Designing a minibinder against a Pannonibacter acetyltransferase

An arginine, able both to pair with acids and to pack against nonpolar groups, sits in a loop of the target, a GNAT family N-acetyltransferase from Pannonibacter. The binder is a helical miniprotein of 66 residues. Every structure and binding outcome described here is computed rather than measured.

Target sequence: MTLGIASGRLRLRPLAATDIDRVARFLGDFEVAGMLARVPHPYDRADGLEKLRAAEAAAARWPDVEEIGFAIDHDDGLVGAMSFRALRATPVIGYWLGRPYWGQGLMSEAVRAALGWLFTATGAAAVEASVMQDNPASSALLRKQGFDVIGPDACSSLARCGTVPAIRMRLERAAFLGSSNA

Starting binder: MSLYDELIKLLTKKEITEKDYKEKDKLVEKFLESYSPSMSYELRALEKAVKKFKEKYKKEQEEKKQ

In silico complex, binder last:
């Protein structure tokens, strides 16, 4: 399995050492980190280096891993990241985009490319997501990709130091592939 | 639920009881007993979360004394 995906103006590729300063800068921004459940806060360069080590180990063990991730590359640099965790069960997608890159349709493109990769590279029957209720941009994005709300959820947010209400969303493999006339 | 996930859920509670504080110590001990170098990212996240948890508990205890 190749861990590089080209999609229009984006490339989903392995995280690299040259990305870490940007990762730390973007995730050091509370407006970004506060919408994520599993990100250390405050986020510093050492956190990024440990994430790089974990990502390298996962790539080396693929496909026998619980989590796999990608840097989102746009115009010669990392602009965000995405991952699938719980790969041995129903995968859960997570993603973030650096604040300067919001509002440009980049995350929609990245998510669709990643879903295409997941359903081609694995036998997953579905993908799920947990979206904080006060992040309607993310839930709207996932609805456009064909995800449906399947119930309430909660996110334990390290950055917010608390549990926030969320919704659980799900996309079936058959629904994704059936809608993929493009 | 993994031990890491149990810790994160506990460490992010809105109200922290004395029971929660003692439970945090037990779960941290269990995590360290099973620790390996591959878990260094999780350890860093937990260290930061535990610090915030202790500060929050201390503030809540001071407020209750007033």
């Amino acid at each position: 399995m190749t861990l590089g995906i080209a999609s229009g103006r984006l490339r989903l590729r392995p995280l690299a050492a040259t990305d870490i300063d940007r990762v730390a800068r973007f995730l050091g921004d509370f407006e970004v980190a506060g919408m994520l459940a599993r990100v250390p806060h405050p986020y510093d360069r050492a956190d990024g280096l440990e994430k790089l080590r974990a990502a390298e180990a996962a790539a080396a063990r693929w496909p026998d891993v619980e989590e796999i991730g990608f840097a989102i590359d746009h115009d010669d640099g990392l602009v965000g990241a995405m991952s699938f965790r719980a790969l041995r069960a129903t995968p859960v997608i997570g993603y973030w985009l650096g604040r300067p890159y919001w509002g440009q349709g980049l995350m929609s493109e990245a998510v669709r490319a990643a879903l295409g990769w997941l359903f081609t590279a694995t036998g997953a029957a579905a993908v799920e997501a947990s979206v904080m209720q006060d992040n309607p941009a993310s839930s709207a994005l996932l609805r456009k990709q064909g995800f449906d709300v399947i119930g309430p959820d909660a996110c334990s947010s390290l950055a917010r130091c608390g549990t926030v209400p969320a919704i659980r969303m799900r996309l079936e493999r058959a629904a994704f592939l059936g809608s993929s006339n493009a | 639920m993994s031990l890491y996930d149990e810790l994160i859920k506990l460490l992010t509670k809105k109200e922290i009881t004395e029971k929660d504080y003692k439970e945090k110590d037990k779960l941290v001990e269990k995590f360290l007993e099973s620790y390996s170098p591959s878990m260094s990212y999780e350890l860093r996240a937990l260290e930061k979360a535990v610090k915030k948890f202790k500060e929050k508990y201390k503030k809540e205890q001071e407020e209750k004394k007033q």

Each trial edits the baseline, meaning the best design so far. The starting binder cannot be placed reliably on the target, so its contacts are unknown.

1. K56R exchanges lysine for arginine in binder helix 3. The variant is predicted to keep about the affinity of the baseline, and the edit is set aside. The arginine rests against target C161, a contact that apparently adds little.

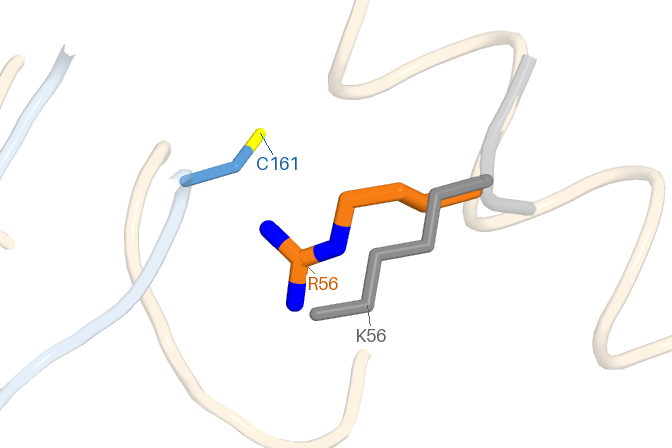
K56R beside target C161, with the old side chain gray, the new one orange and target residues blue. These views use one predicted model apiece and draw its polar contacts as dashes; the description keeps to bonds found in a majority of the models.

2. A45V puts a branched side chain in place of a methyl group in helix 3. Predicted binding holds steady, and the baseline stands. Valine meets target P40, a reasonable nonpolar pairing that brings no evident advantage.

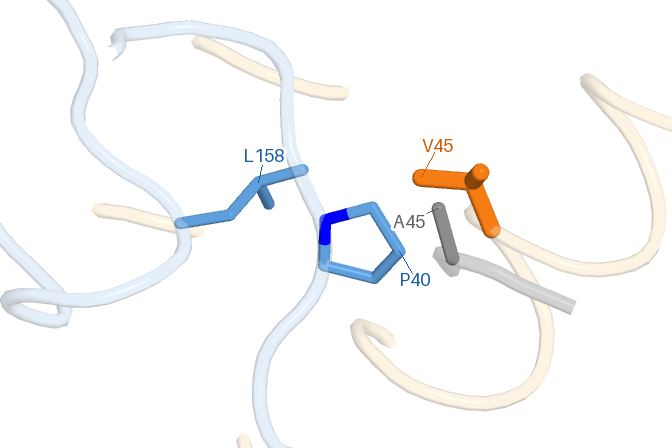
A45V with target P40 and L158.

3. T12Q replaces a threonine in helix 1 with a longer amide. The computed call is that binding is down, and the pose remains uncertain. A flexible polar group may suit this position poorly.

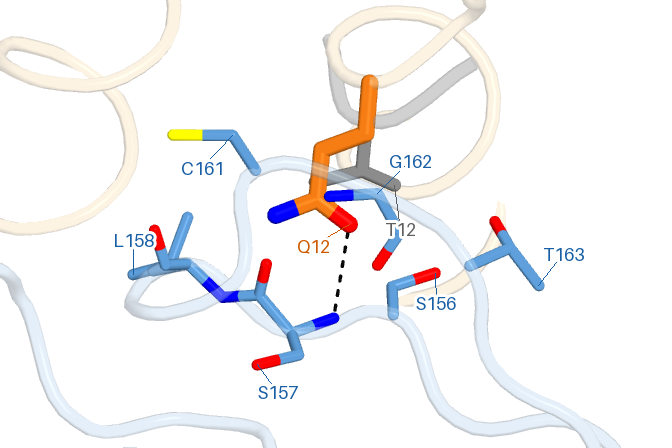
T12Q with target L158, C161 and G162.

4. K48Y trades a positive charge in helix 3 for an aromatic ring. The model suggests that this leaves affinity lower than before. No dependable pose emerges, so contacts cannot explain the loss.

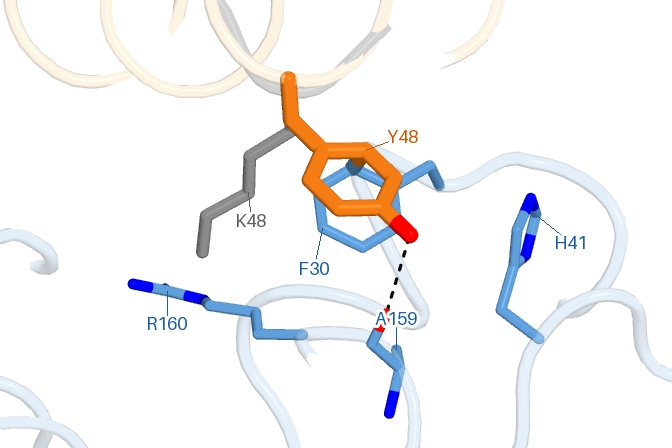
K48Y with target F30, H41, A159 and R160, the old binder laid onto the new pose.

5. S40T adds a methyl group to a serine in helix 3. Predicted affinity falls relative to the baseline. The binder's placement is unresolved, but because the hydroxyl survives, the added bulk or branching may be responsible.

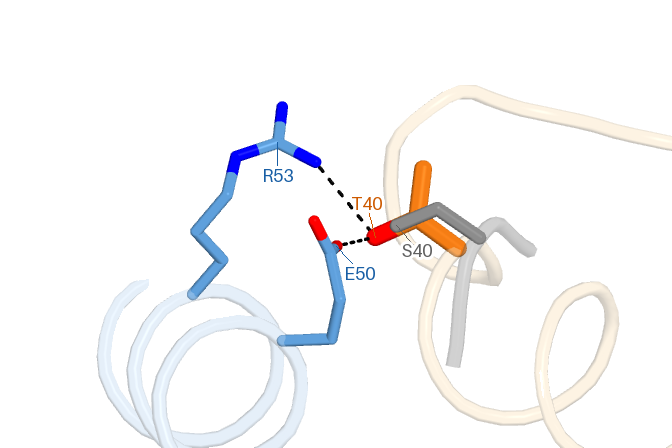
S40T near target E50 and R53.

6. T12H gives helix 1 an imidazole ring in place of threonine. Modelled binding seems weaker than for the baseline. There are again no trustworthy contacts, though histidine, like glutamine, is polar and larger than threonine.

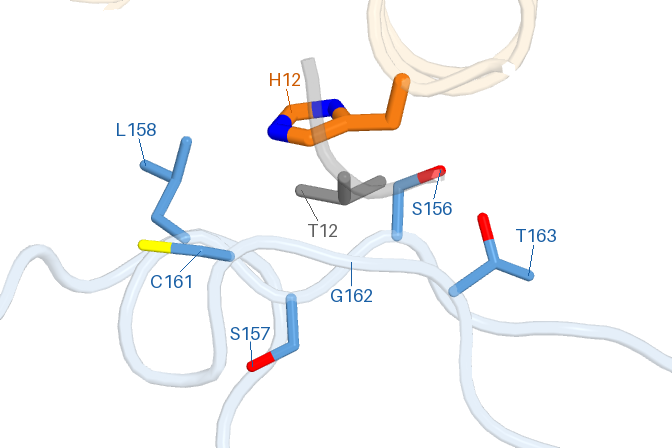
T12H with target L158, C161 and G162.

7. Y4E swaps a tyrosine in helix 1 for an acid. The variant is expected to retain roughly the baseline's affinity and is not adopted. Glutamate forms a salt bridge with the target's loop arginine, R38, perhaps only repaying the cost of taking both charges out of water.

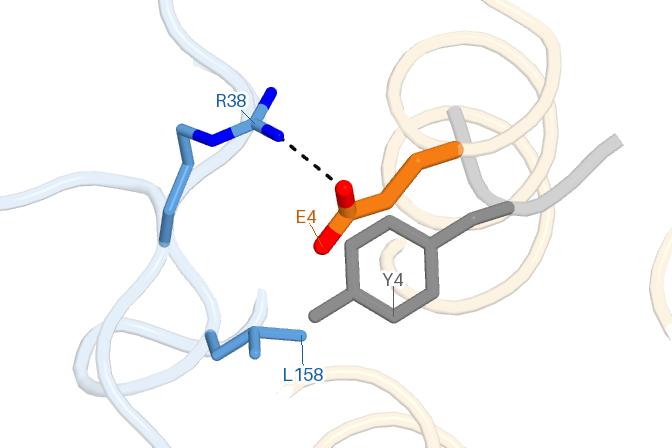
Y4E with target R38 and L158.

8. R44S shortens a side chain in helix 3 and removes its charge. In the prediction, binding deteriorates. The variant has no reliable pose, so a role for the arginine's charge or reach is only a conjecture at this stage.

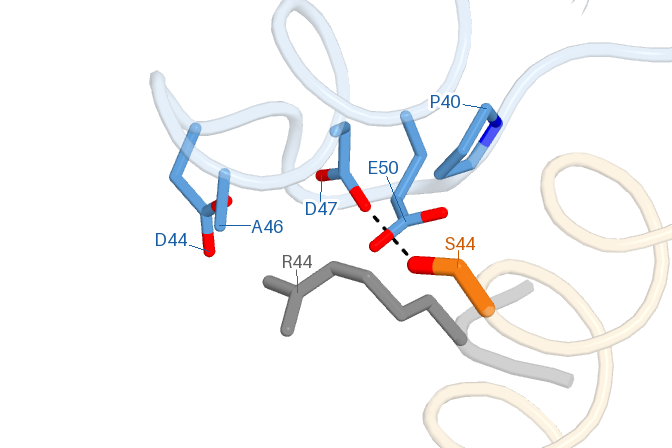
R44S with target D44, A46, D47 and E50.

9. K48R keeps the charge in helix 3 but spreads it over a guanidinium group. Computed binding is down, with no credible pose to explain why. Since tyrosine also loses here, lysine's slender shape may matter along with its charge.

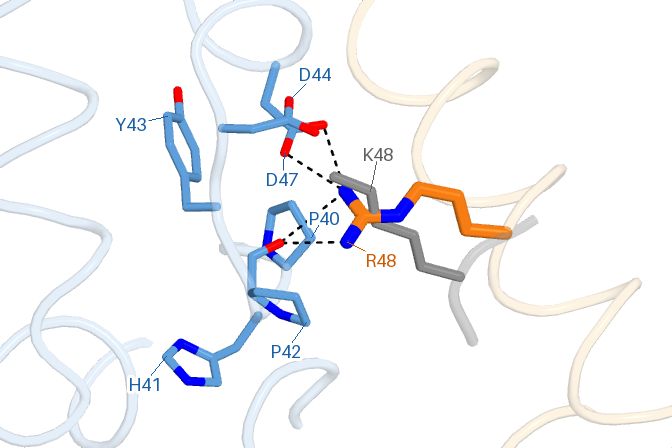
K48R with target P42, D44 and D47.

10. A49G removes a methyl group from helix 3 of the still unchanged starting binder. The model puts affinity higher than before, and the variant becomes the baseline. The binder now has a defined pose, in which glycine only grazes target L158. Glycine usually destabilizes a helix, so the benefit may come from allowing a closer approach.

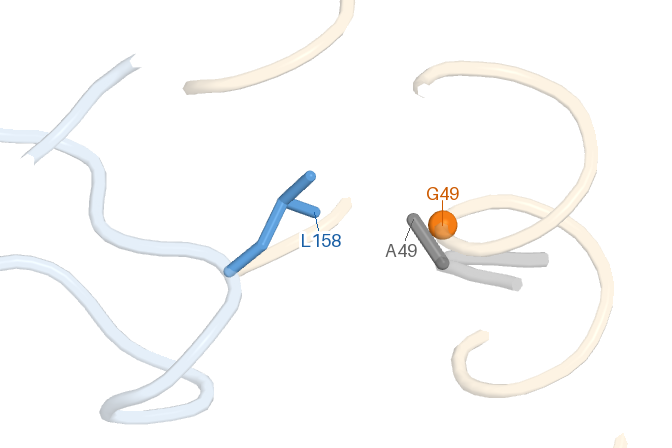
A49G beside target L158.

11. S38E places an acid in a binder loop, where serine makes only glancing contact with target R53. Predicted affinity rises, and the edit is carried forward. Glutamate forms a salt bridge with target R61, lies against V65, E66 and E67, and hydrogen bonds to the E66 backbone. Elsewhere, binder S40 and K52 lose hydrogen bonds to target R53 and H41, respectively, binder Y41 leaves target E50, and binder E42 nears the like charge of target E67. The new loop contacts seem to outweigh these costs.

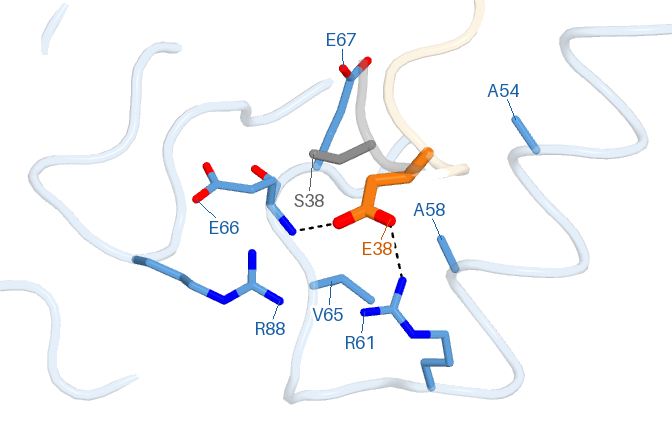
S38E with target R61, V65, E66 and E67, the old binder laid onto the new pose.

12. T12V replaces the hydroxyl of a helix 1 threonine, which lies against target C161 and G162, with a methyl group. Modelled binding seems stronger than for the baseline, and the edit is kept. Valine contacts target L158 and G162, while binder E38 gains target A57 and loses its hydrogen bond to E66. A compact nonpolar group probably suits this leucine-bearing patch, consistent with the losses for glutamine and histidine.

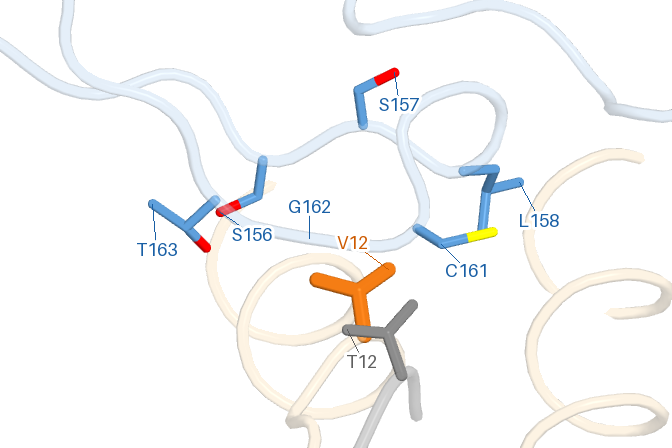
T12V among target L158, C161 and G162.

13. Y4T substitutes threonine for the helix 1 tyrosine that leans on target R38. The variant is predicted to gain affinity and becomes the baseline. Threonine still touches R38, which binder I8 now reaches too. Binder V12 adds contact with target C161, and binder S36 hydrogen bonds to target R61. Removing the ring may let the helix settle closer, although glutamate brought no gain in the starting binder, so the replacement or its context probably matters too.

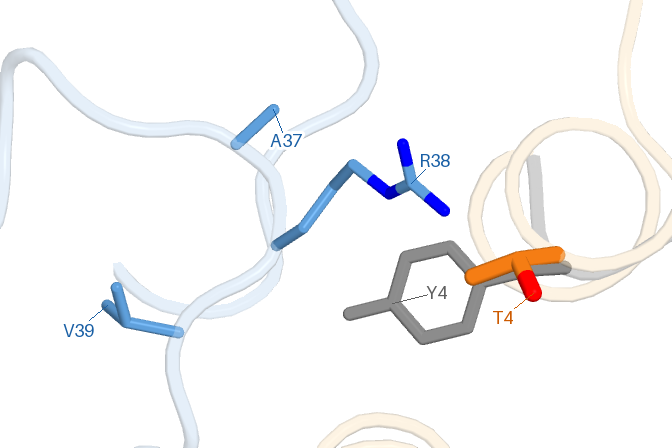
Y4T with target A37, R38 and V39.

14. Y41W enlarges a helix 3 tyrosine that nestles among target P40, Y43, E50 and K51 and hydrogen bonds to Y43. Predicted binding deteriorates, so tyrosine stays. Tryptophan keeps target E50 and K51 and reaches R38 and A54, but gives up P40 and Y43. Binder S2 gains a hydrogen bond to target R38, and binder S40 trades packing against target E50 for a bond to its backbone. These apparently cannot replace the tyrosine's fit.

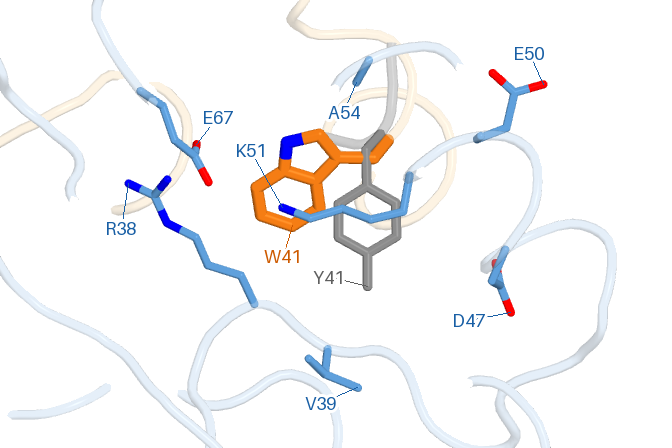
Y41W with target R38, E50, K51 and A54.

15. Y41G removes the same side chain from its seat among target P40, Y43, E50 and K51. The computed call is that binding is down, and the baseline stands. Glycine merely brushes target E50, K51 and A54. Binder S2 bonds to target R38 and binder K48 meets target P40, but binder I8 loses target S157 and binder S36 loses target R61. Both replacements forfeit the hydrogen bond to Y43, suggesting that tyrosine's size and hydroxyl match this site.

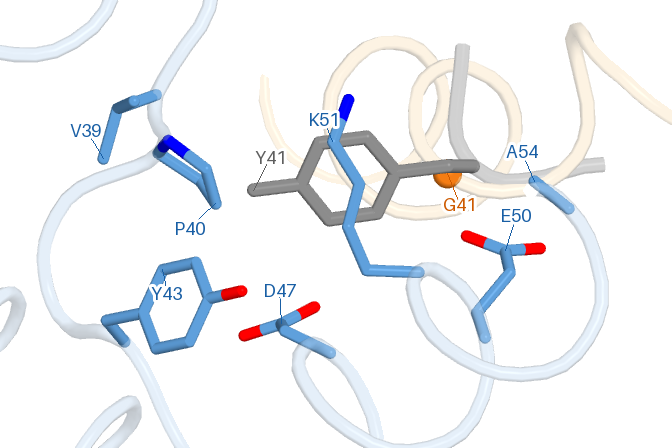
Y41G with target P40, Y43, E50, K51 and A54.

16. T4Q lengthens the helix 1 residue that rests on target R38. Predicted affinity stays about level, and threonine is retained. Glutamine makes the same contact, so either neutral polar side chain appears adequate beside the arginine.

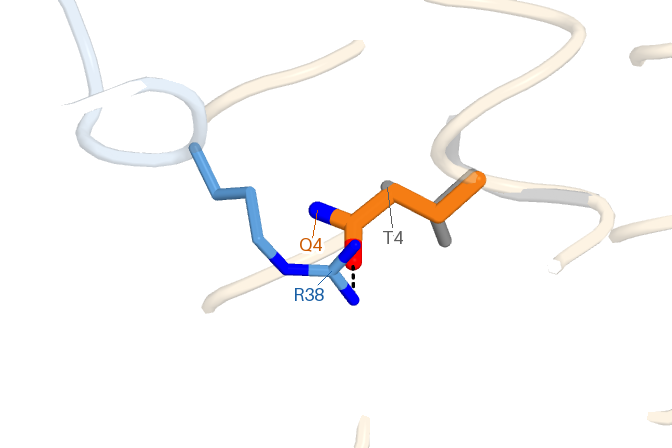
T4Q beside target R38.

17. I8D puts an acid in helix 1, where isoleucine lies against target R38, S156, S157 and L158. Modelled binding seems far weaker than for the baseline, and the edit is discarded. The binder can no longer be placed with confidence. Aspartate probably removes important nonpolar packing and forces a charge into a sheltered spot, a cost that the nearby arginine does not appear to offset.

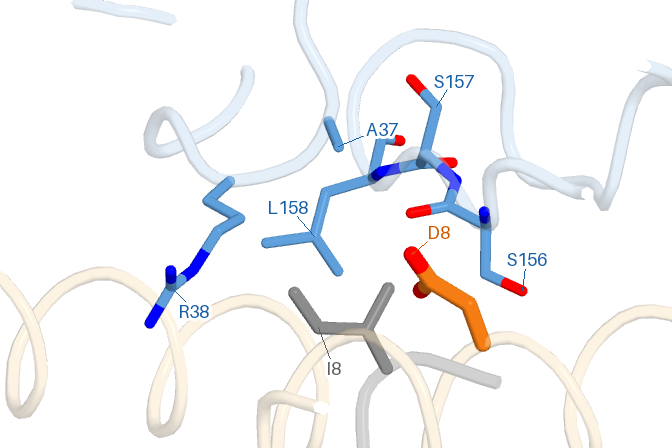
I8D with target R38, S156, S157 and L158, the variant laid onto the earlier design's pose.

The best design overall is A49G+S38E+T12V+Y4T. It is predicted to bind far better than the starting binder, through a confidently modelled interface.

Final binder: MSLTDELIKLLVKKEITEKDYKEKDKLVEKFLESYSPEMSYELRALEKGVKKFKEKYKKEQEEKKQ

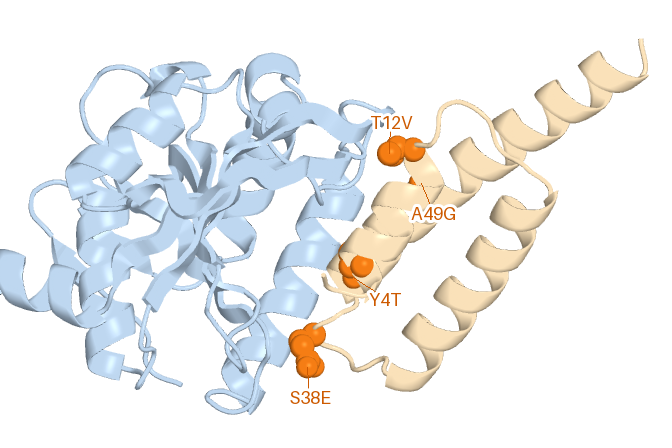
The final complex, with the target pale blue, the binder pale orange and side chains that differ from the start as orange spheres.

In helix 1, the predictions favor nonpolar side chains facing the target's L158 region: isoleucine at binder position 8 and compact valine at 12. Target R38 is met by binder I8, by a salt bridge from D5 and by position 4, where threonine or glutamine serves. The binder's loop engages target R61 through acidic E38 and a hydrogen bond from S36.

In helix 3, they favor tyrosine at 41, bonded to target Y43, and glycine at 49. Binder R44 and K48 both pair with target D44 and D47, and binder S40 hydrogen bonds to target E50, which may explain in hindsight the early losses at those positions. Binder E42 pairs with target R38 and binder K52 bonds to the target H41 backbone, though neither is tested by an edit.

The predictions argue against larger polar residues at binder position 12, threonine at 40, tryptophan or glycine at 41, serine at 44, tyrosine or arginine at 48 and, most strongly, an acid in place of I8.